# Designing a minibinder for an Oenococcus oeni head-tail connector protein

A tryptophan stands out from a helix of the head-tail connector protein from Oenococcus oeni, offering its broad ring to a binder. The site around it is the target of a 92-residue helical minibinder. All structures and binding outcomes here are computed, not measured.

Target sequence: MADDSAVTPVAPVTPAIMQDYLKVEADESVLQDLITTSEIETQNAINSDIPLTVYRTYSVFNQAVKTLVDFLYFSRGDQSDQKVAYPLSYQFLLNNLRWKVLNDYII

Starting binder: SRRELVERTIKKVKGFIKELKKLLKALEEDPEALEKLIKFDRKFYEEIARKYAPGKSEKGQKKAFLEFTKKELRRAIKNFEELLEKLKEKLQ

Predicted structure:
Amino acid sequence: MADDSAVTPVAPVTPAIMQDYLKVEADESVLQDLITTSEIETQNAINSDIPLTVYRTYSVFNQAVKTLVDFLYFSRGDQSDQKVAYPLSYQFLLNNLRWKVLNDYII
Amino acid sequence: SRRELVERTIKKVKGFIKELKKLLKALEEDPEALEKLIKFDRKFYEEIARKYAPGKSEKGQKKAFLEFTKKELRRAIKNFEELLEKLKEKLQ
């Protein structure tokens, strides 16, 4: 409520945040691996030359990362680690982020 | 170089547009496409149905999800086409 900052600092996605988001008590090292994978995957899907520190300034990046971690976490027992299509919820977030980043950073 | 970066970005954006149009066309022409999306991303379907078609029949909820999905795809295509034109101007 008393947030005078016009630019809300974007909280990084952490294992604790994911435990709360997913409503699970999963191992923090497992969650951290999924977070790292999801951040890098999202970065690579847009432009790997733009550093993660820039992506993390977009709230939609953190939401995309949470969404992808959710998907990966609940499919992690699958033996199908091949080219699995990502959910539409993630793809819409990714497209939103992609447009924002390219428009802000490349244009 | 800056020119090479812009050219690579143009190629990527053209690819994004192509894939979005392909999915939109599938939703317009293939009755199975919607069912595959719903089964693949049930949590998302339920979220959209709850938001835009609360209390509606299953048929009404699927219709709302389809219209939402098509609208989002059209918006994304429009946005990327506008970005593509801006990128092309940087090469001129």

The starting binder's fourth helix lies along target F92, W99 and L102, and its first helix reaches target R98 and I106. Its middle helices and the loop between them meet target A85 to S89. Each design changes the binder and is compared with the working design, the best one so far.

## The binder's loop and flanking helices

What does D41T do, given that binder D41, in the loop, rests on target P87 and hydrogen-bonds to the S89 side chain and the backbone of L88 and S89?

Prediction: The predicted effect is negative, and D41 stays. The variant cannot be placed on the target with confidence. Aspartate suits exposed backbone NH groups at the start of a helix, as at target L88 and S89, and neutral, branched threonine probably serves them less well.

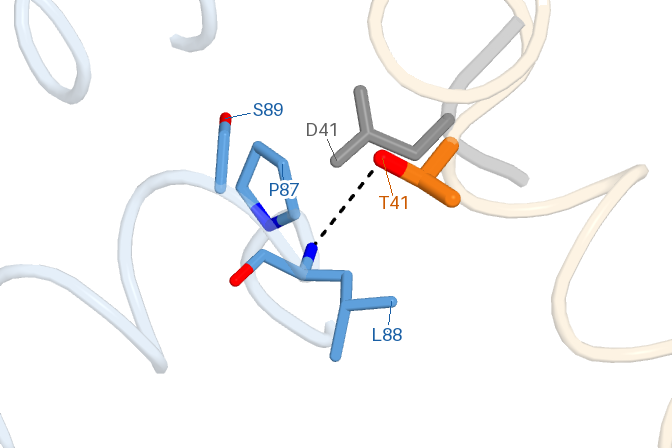
D41T near target P87, L88 and S89, with the old side chain gray, the new one orange and target residues blue. Dashes in these pictures mark polar contacts in a single prediction; the text follows the consensus of the predictions, so the two can differ.

What happens with F16Y and F80M together, where first-helix F16 touches target R98 and fourth-helix F80 lies against target N95, R98 and W99?

Prediction: Computed binding is about the same, so neither change is kept. Binder Y16 touches target N95 and R98 and hydrogen-bonds to the backbone of Q91, while binder M80 retains the old ring's partners. Flexible methionine may stand in for phenylalanine, though the two changes could also offset each other.

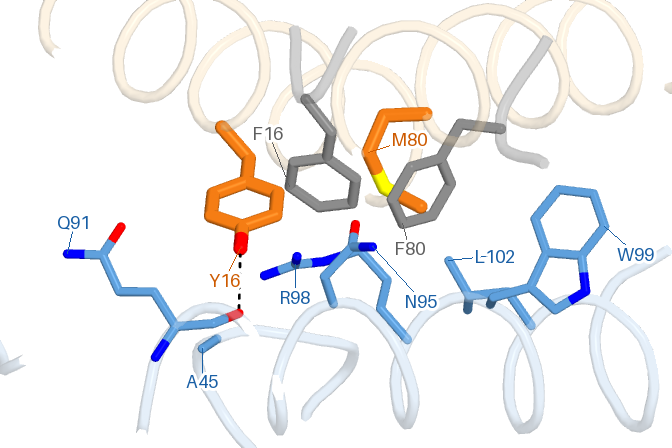
F80M and F16Y among target A45, Q91, N95, R98, W99 and L102.

How does K86E fare, reversing the charge of a fourth-helix lysine that hydrogen-bonds to target N103 and leans on I107?

Prediction: Predicted affinity increases greatly, and K86E enters the working design. Binder E86 only grazes target N103 and I107. Elsewhere, binder F65 gains target L88, while binder F40 leaves target A85, Y86 and P87. These contacts do not explain so large a gain.

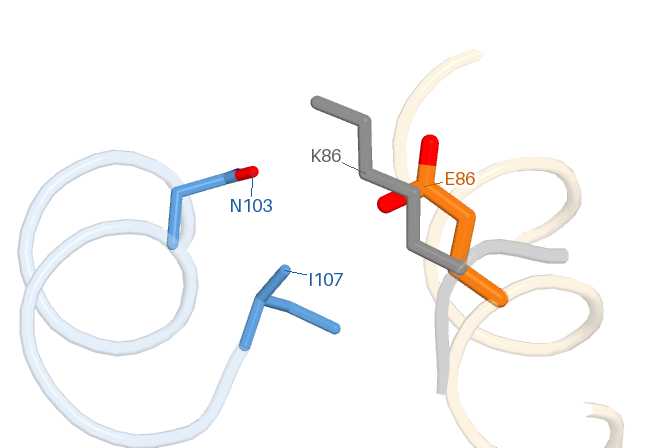
K86E beside target N103 and I107.

What follows from D41M, which replaces the loop aspartate that touches target P87 and hydrogen-bonds to L88 and S89?

Prediction: This design is expected to be a much weaker binder and is set aside. Its position on the target is uncertain. Methionine has no side-chain oxygen, so it probably cannot reproduce the aspartate's hydrogen bonds.

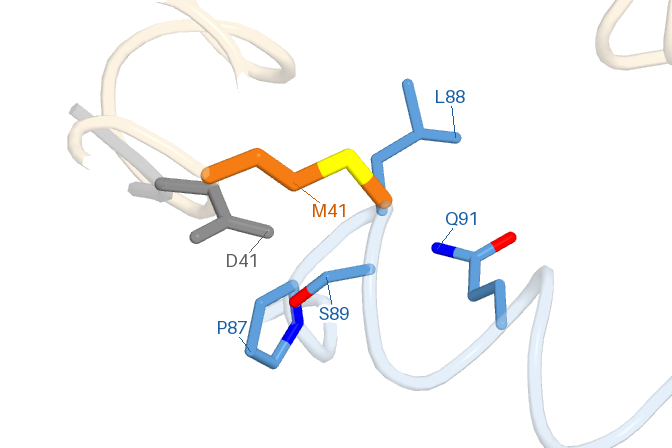
D41M laid onto the earlier design's pose, with target P87, L88, S89 and Q91.

## Around the target's C-terminal end

What is the effect of R2I, at a first-helix arginine that hydrogen-bonds to the backbone of target I106?

Prediction: Computed binding goes down sharply, and R2 is retained. Binder I2 finds no lasting partner on the target. Its side chain cannot donate a hydrogen bond, which may matter in this particular design, but that loss alone is a thin explanation for such a drop.

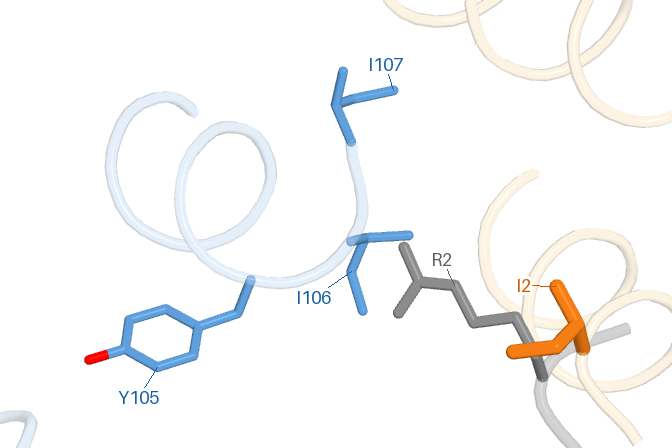
R2I near target Y105, I106 and I107.

How does the first helix respond to T9L, where threonine sits against target L102 and I106?

Prediction: The design is far inferior by the score, so T9 stays. The binder shifts, and its L9 only brushes those two residues. Binder R2 and L5 lose target I106, and binder F65 loses target L88. Leucine matches this greasy patch chemically but is probably too bulky for the space.

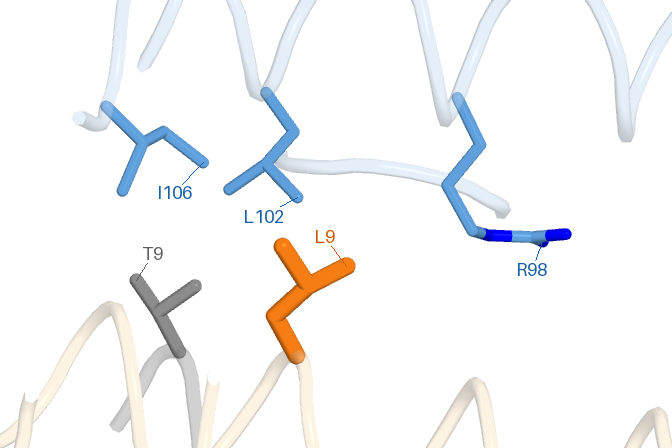
T9L with target R98, L102 and I106.

What comes of E86F, which puts an aromatic ring where binder glutamate lightly touches target N103 and I107?

Prediction: Predicted affinity decreases steeply, and the working design keeps E86. No reliable arrangement of the complex emerges, so contacts cannot supply a reason. One possibility is that this position is partly exposed to water and prefers a charged side chain.

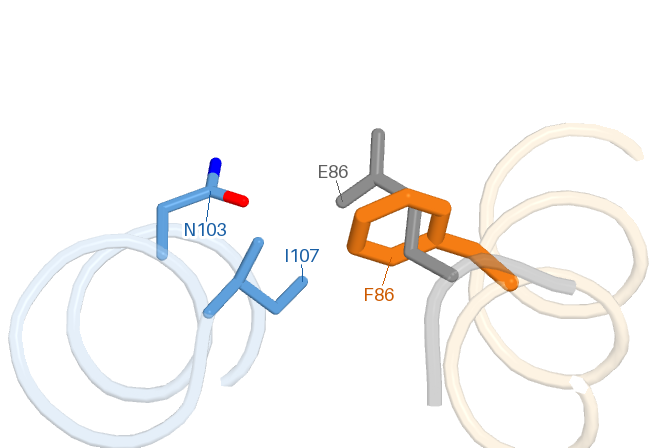
E86F next to target N103 and I107.

## The target's loop and the patch around R98

What does F40W do in the second helix, where the working design's phenylalanine rests on target V84?

Prediction: The predicted effect is negative, and the change is dropped. Binder W40 hydrogen-bonds to the backbone of target Y86 and meets P87, L88 and Q91. These added contacts do not account for the result, a reminder that touching more of the target need not improve a design.

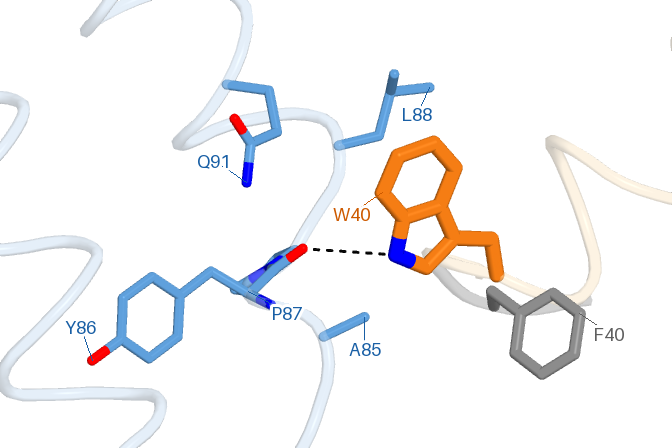
F40W with target A85, Y86, P87, L88 and Q91, the old binder laid onto the new pose.

What does F16W do in the first helix, where phenylalanine rests on target R98?

Prediction: Computed binding goes up, and F16W joins K86E in the working design. Binder W16 keeps target R98 and also reaches I46 and L102, while binder K12 gains a hydrogen bond to the backbone of target I46. The larger ring probably bridges these hydrophobic side chains while still lying along the arginine.

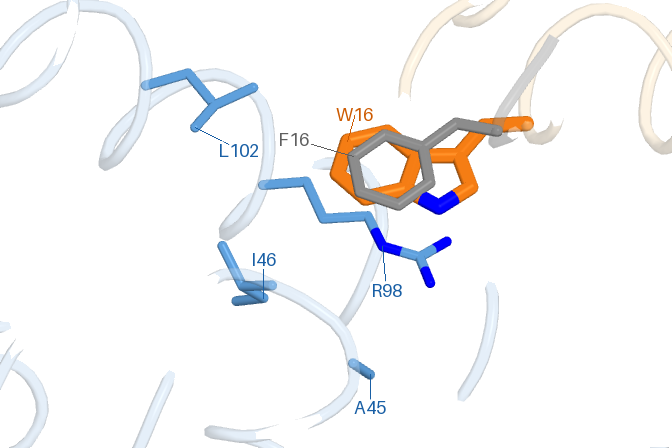
F16W among target A45, I46, R98 and L102.

How do D41Y and T69L fare together, when binder D41 touches target P87 and hydrogen-bonds to L88 and S89, and fourth-helix T69 touches target L88?

Prediction: A much weaker binder is expected, and neither change is carried forward. Binder Y41 lies against target Y86, P87 and L88 and bonds to the Y86 backbone, while binder L69 meets target F92. The aspartate's hydrogen bonds are gone. Their loss is a plausible cause, given the other replacements of D41, but T69L may contribute.

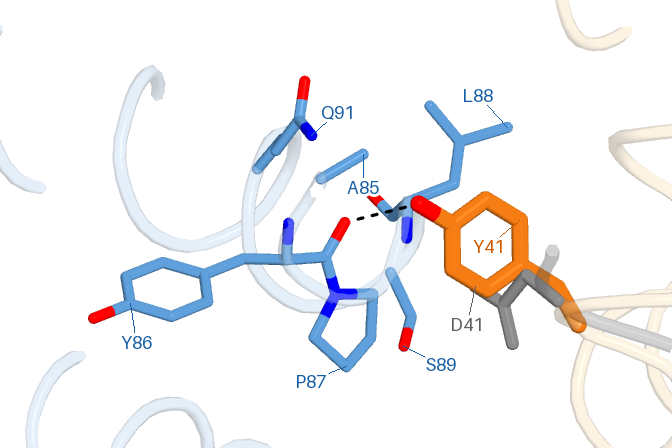
D41Y beside target A85, Y86, P87, L88, S89 and Q91.

## The edges of the interface

With W16 now in the binder, what does R2I do to a design whose arginine still bonds to the backbone of target I106?

Prediction: Predicted affinity is essentially unchanged, and R2 stays. Again, binder I2 makes no stable contact. The same change was very costly earlier, which suggests that its effect depends on the rest of the binder and that this hydrogen bond is not always needed.

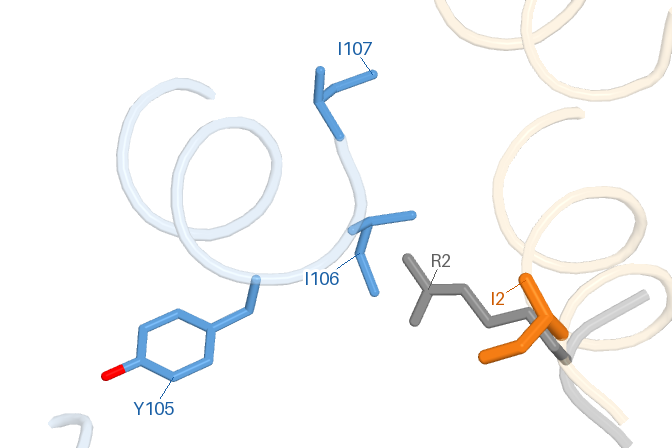
R2I alongside target Y105, I106 and I107.

What about K51Y, at a third-helix lysine with no consistent target contact?

Prediction: The two designs are about level by the score, and K51 is retained. Binder Y51 does not engage the target either, so the position probably lies too far away to matter much.

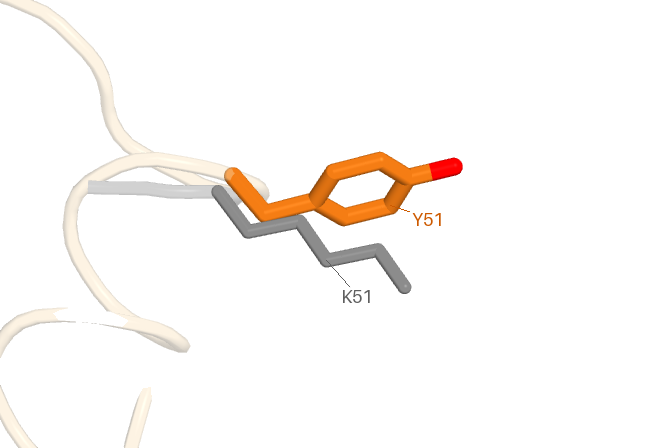
K51Y, with no target residue close enough to be drawn.

## The target's W99 helix and its surroundings

What results from pairing A76Q with E86K in the fourth helix, where A76 has no regular partner and E86 skims target N103 and I107?

Prediction: The predicted effect is positive, and both changes enter the working design. Binder Q76 lies against target F92 and N95 and hydrogen-bonds to N95, N96 and the F92 backbone. Binder K86 regains its hold on target N103 and I107. Binder R75 also bonds to target N96, although binder R8 loses its salt bridge with target D49.

Glutamine's amide can both donate and accept hydrogen bonds, which suits the target's asparagines. It is the likelier source of the gain, since glutamate earlier outranked lysine at binder position 86, but no design tests A76Q alone.

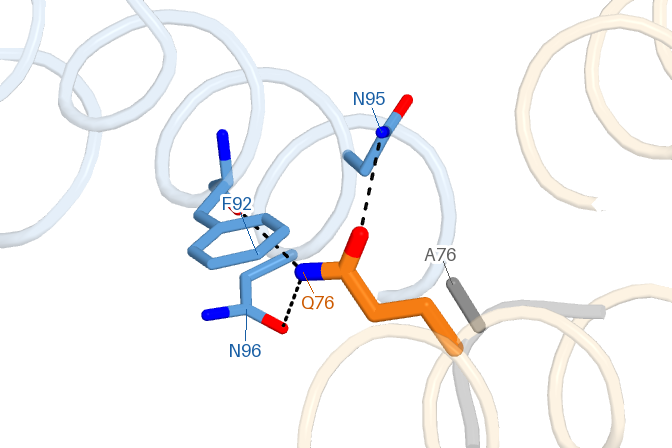
A76Q with target F92, N95 and N96.

How do E72D and F80L affect the fourth helix, where E72 touches target F92 and binder F80 covers target N95, R98 and W99?

Prediction: Computed binding goes down a long way, and both are discarded. Binder D72 still reaches target F92, but binder L80 makes only glancing contact with target N95. Binder R75 and Q76 lose their bonds to target N96. Leucine may cover this patch less well than a flat ring or a longer methionine, though E72D could share the responsibility.

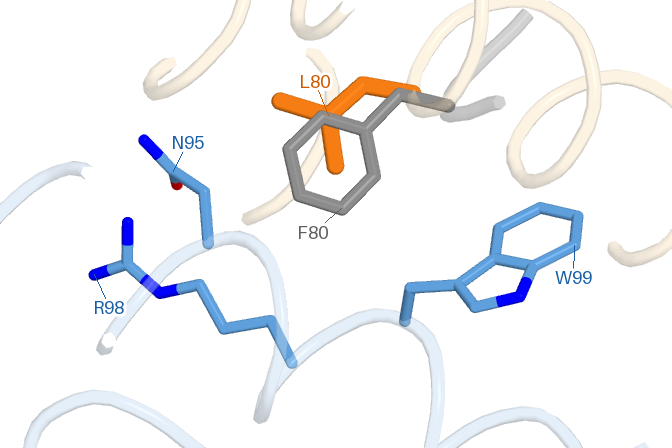
F80L near target N95, R98 and W99.

What is the effect of Y45F, which removes the hydroxyl from a third-helix tyrosine that makes no sustained target contact?

Prediction: The predicted effect is neutral, so Y45 stays. Binder F45 also remains off the target, suggesting that the hydroxyl plays little part in the interface.

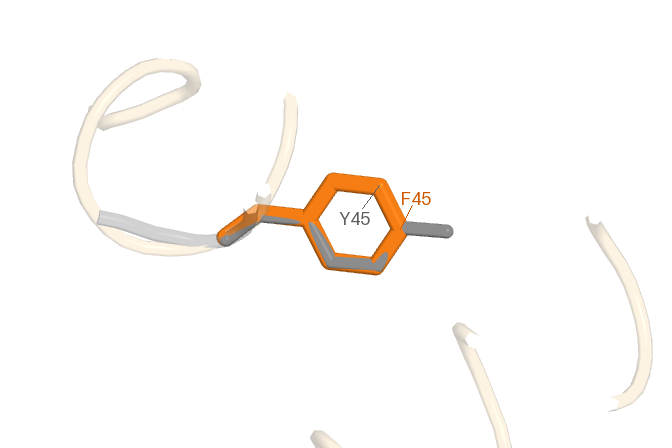
Y45F, with no target residue near enough to show.

What happens with W16Y and F80H, when binder W16 spans target R98 and L102 and binder F80 meets target N95, R98 and W99?

Prediction: Predicted affinity decreases, and the working design stands. Binder Y16 touches only target R98, and binder H80 only target N95. Smaller or more polar rings probably leave target L102 and W99 less well covered, although the effects of the two changes cannot be separated.

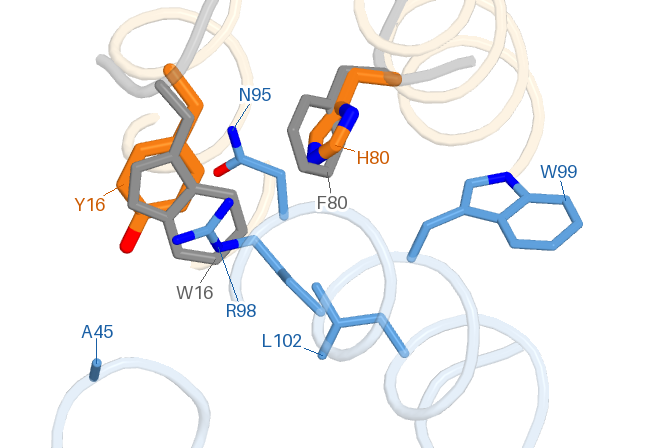
F80H and W16Y among target A45, N95, R98, W99 and L102.

How does the fourth helix take F65W and L83M, where F65 grazes target L88 and binder L83 sits against target W99, L102 and I107?

Prediction: Computed binding holds about steady, and neither change is adopted. Binder W65 still hardly reaches target L88, and binder M83 keeps the leucine's partners. Methionine appears to supply a similar hydrophobic surface, at least in this pairing.

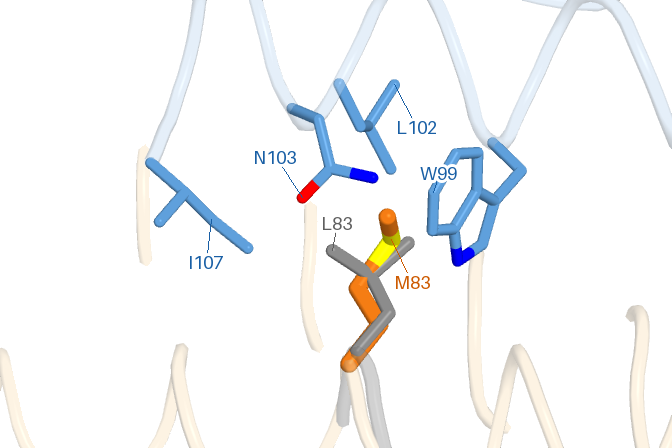
L83M with target W99, L102, N103 and I107.

What does R2E do, reversing the charge of the binder arginine that now both leans on target I106 and bonds to its backbone?

Prediction: The design is expected to bind about as well, and R2 remains. Binder E2 has no persistent contact, while binder F68 picks up target F92. As with the second R2I design, the arginine seems dispensable in a binder carrying W16.

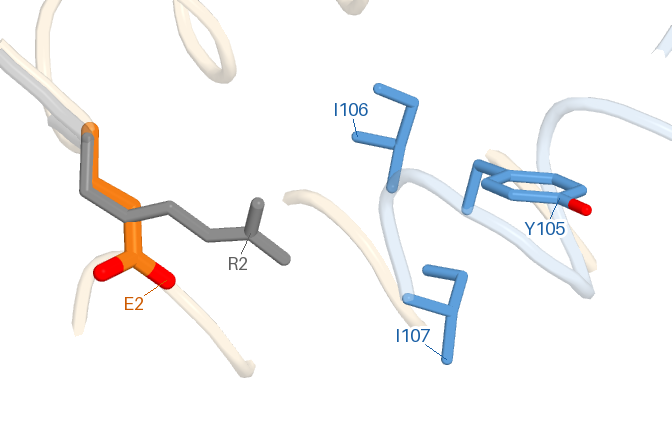
R2E near target Y105, I106 and I107.

What comes of N79W, at a fourth-helix asparagine lying against target W99?

Prediction: Predicted affinity hardly moves, so N79 stays. Binder W79 touches target N96 as well as W99. However, binder R75 and Q76 lose their bonds to target N96, and binder L83 loses target W99. The large ring may simply trade its neighbours' contacts for its own.

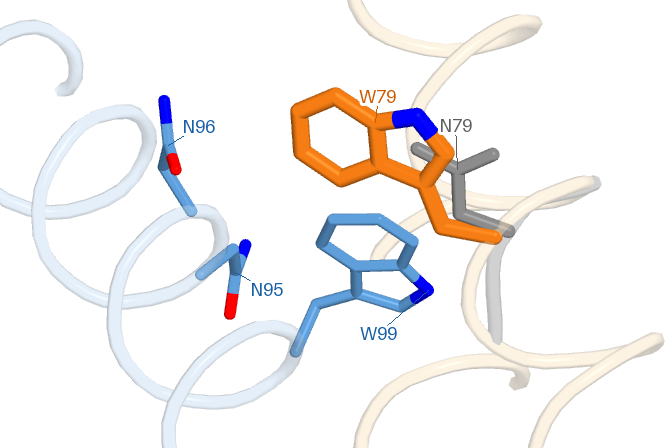
N79W beside target N95, N96 and W99.

## The whole interface

The best design overall is the one produced by A76Q and E86K. With binder position 86 back to lysine, it differs from the start only by F16W and A76Q. It is far superior to the start by the score, and its interface is predicted with confidence.

Final binder: SRRELVERTIKKVKGWIKELKKLLKALEEDPEALEKLIKFDRKFYEEIARKYAPGKSEKGQKKAFLEFTKKELRRQIKNFEELLEKLKEKLQ

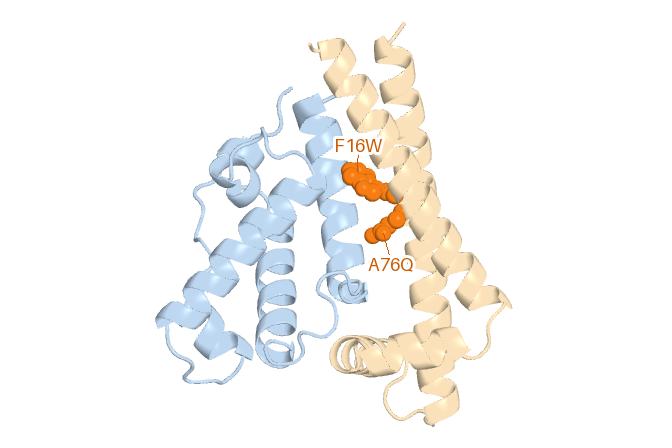
The final complex, with the target pale blue, the binder pale orange and side chains that differ from the start as orange spheres.

The predictions favor a binder that covers the target's W99 helix with broad hydrophobic side chains and satisfies the polar groups along it. That means tryptophan at binder position 16, against target R98 and L102, and phenylalanine at position 80, against target N95, R98 and W99. Leucine at binder position 83 continues this surface, and methionine appears tolerated at 80 or 83 in the pairings tried. For the polar contacts, they favor aspartate at binder position 41, facing target S89, and probably glutamine at position 76, facing target N95 and N96.

Binder position 9 fares better with small threonine than with leucine, and position 40 better with phenylalanine than with tryptophan. Position 86 appears to suit a charged residue: glutamate wins the direct comparison, although the best design carries lysine. Positions 45 and 51 are indifferent to the changes tried, and the value of binder R2 depends on context.

The predictions argue against replacing binder D41 or placing phenylalanine at 86. Less certainly, because the evidence comes from paired changes, they also argue against leucine or histidine at 80.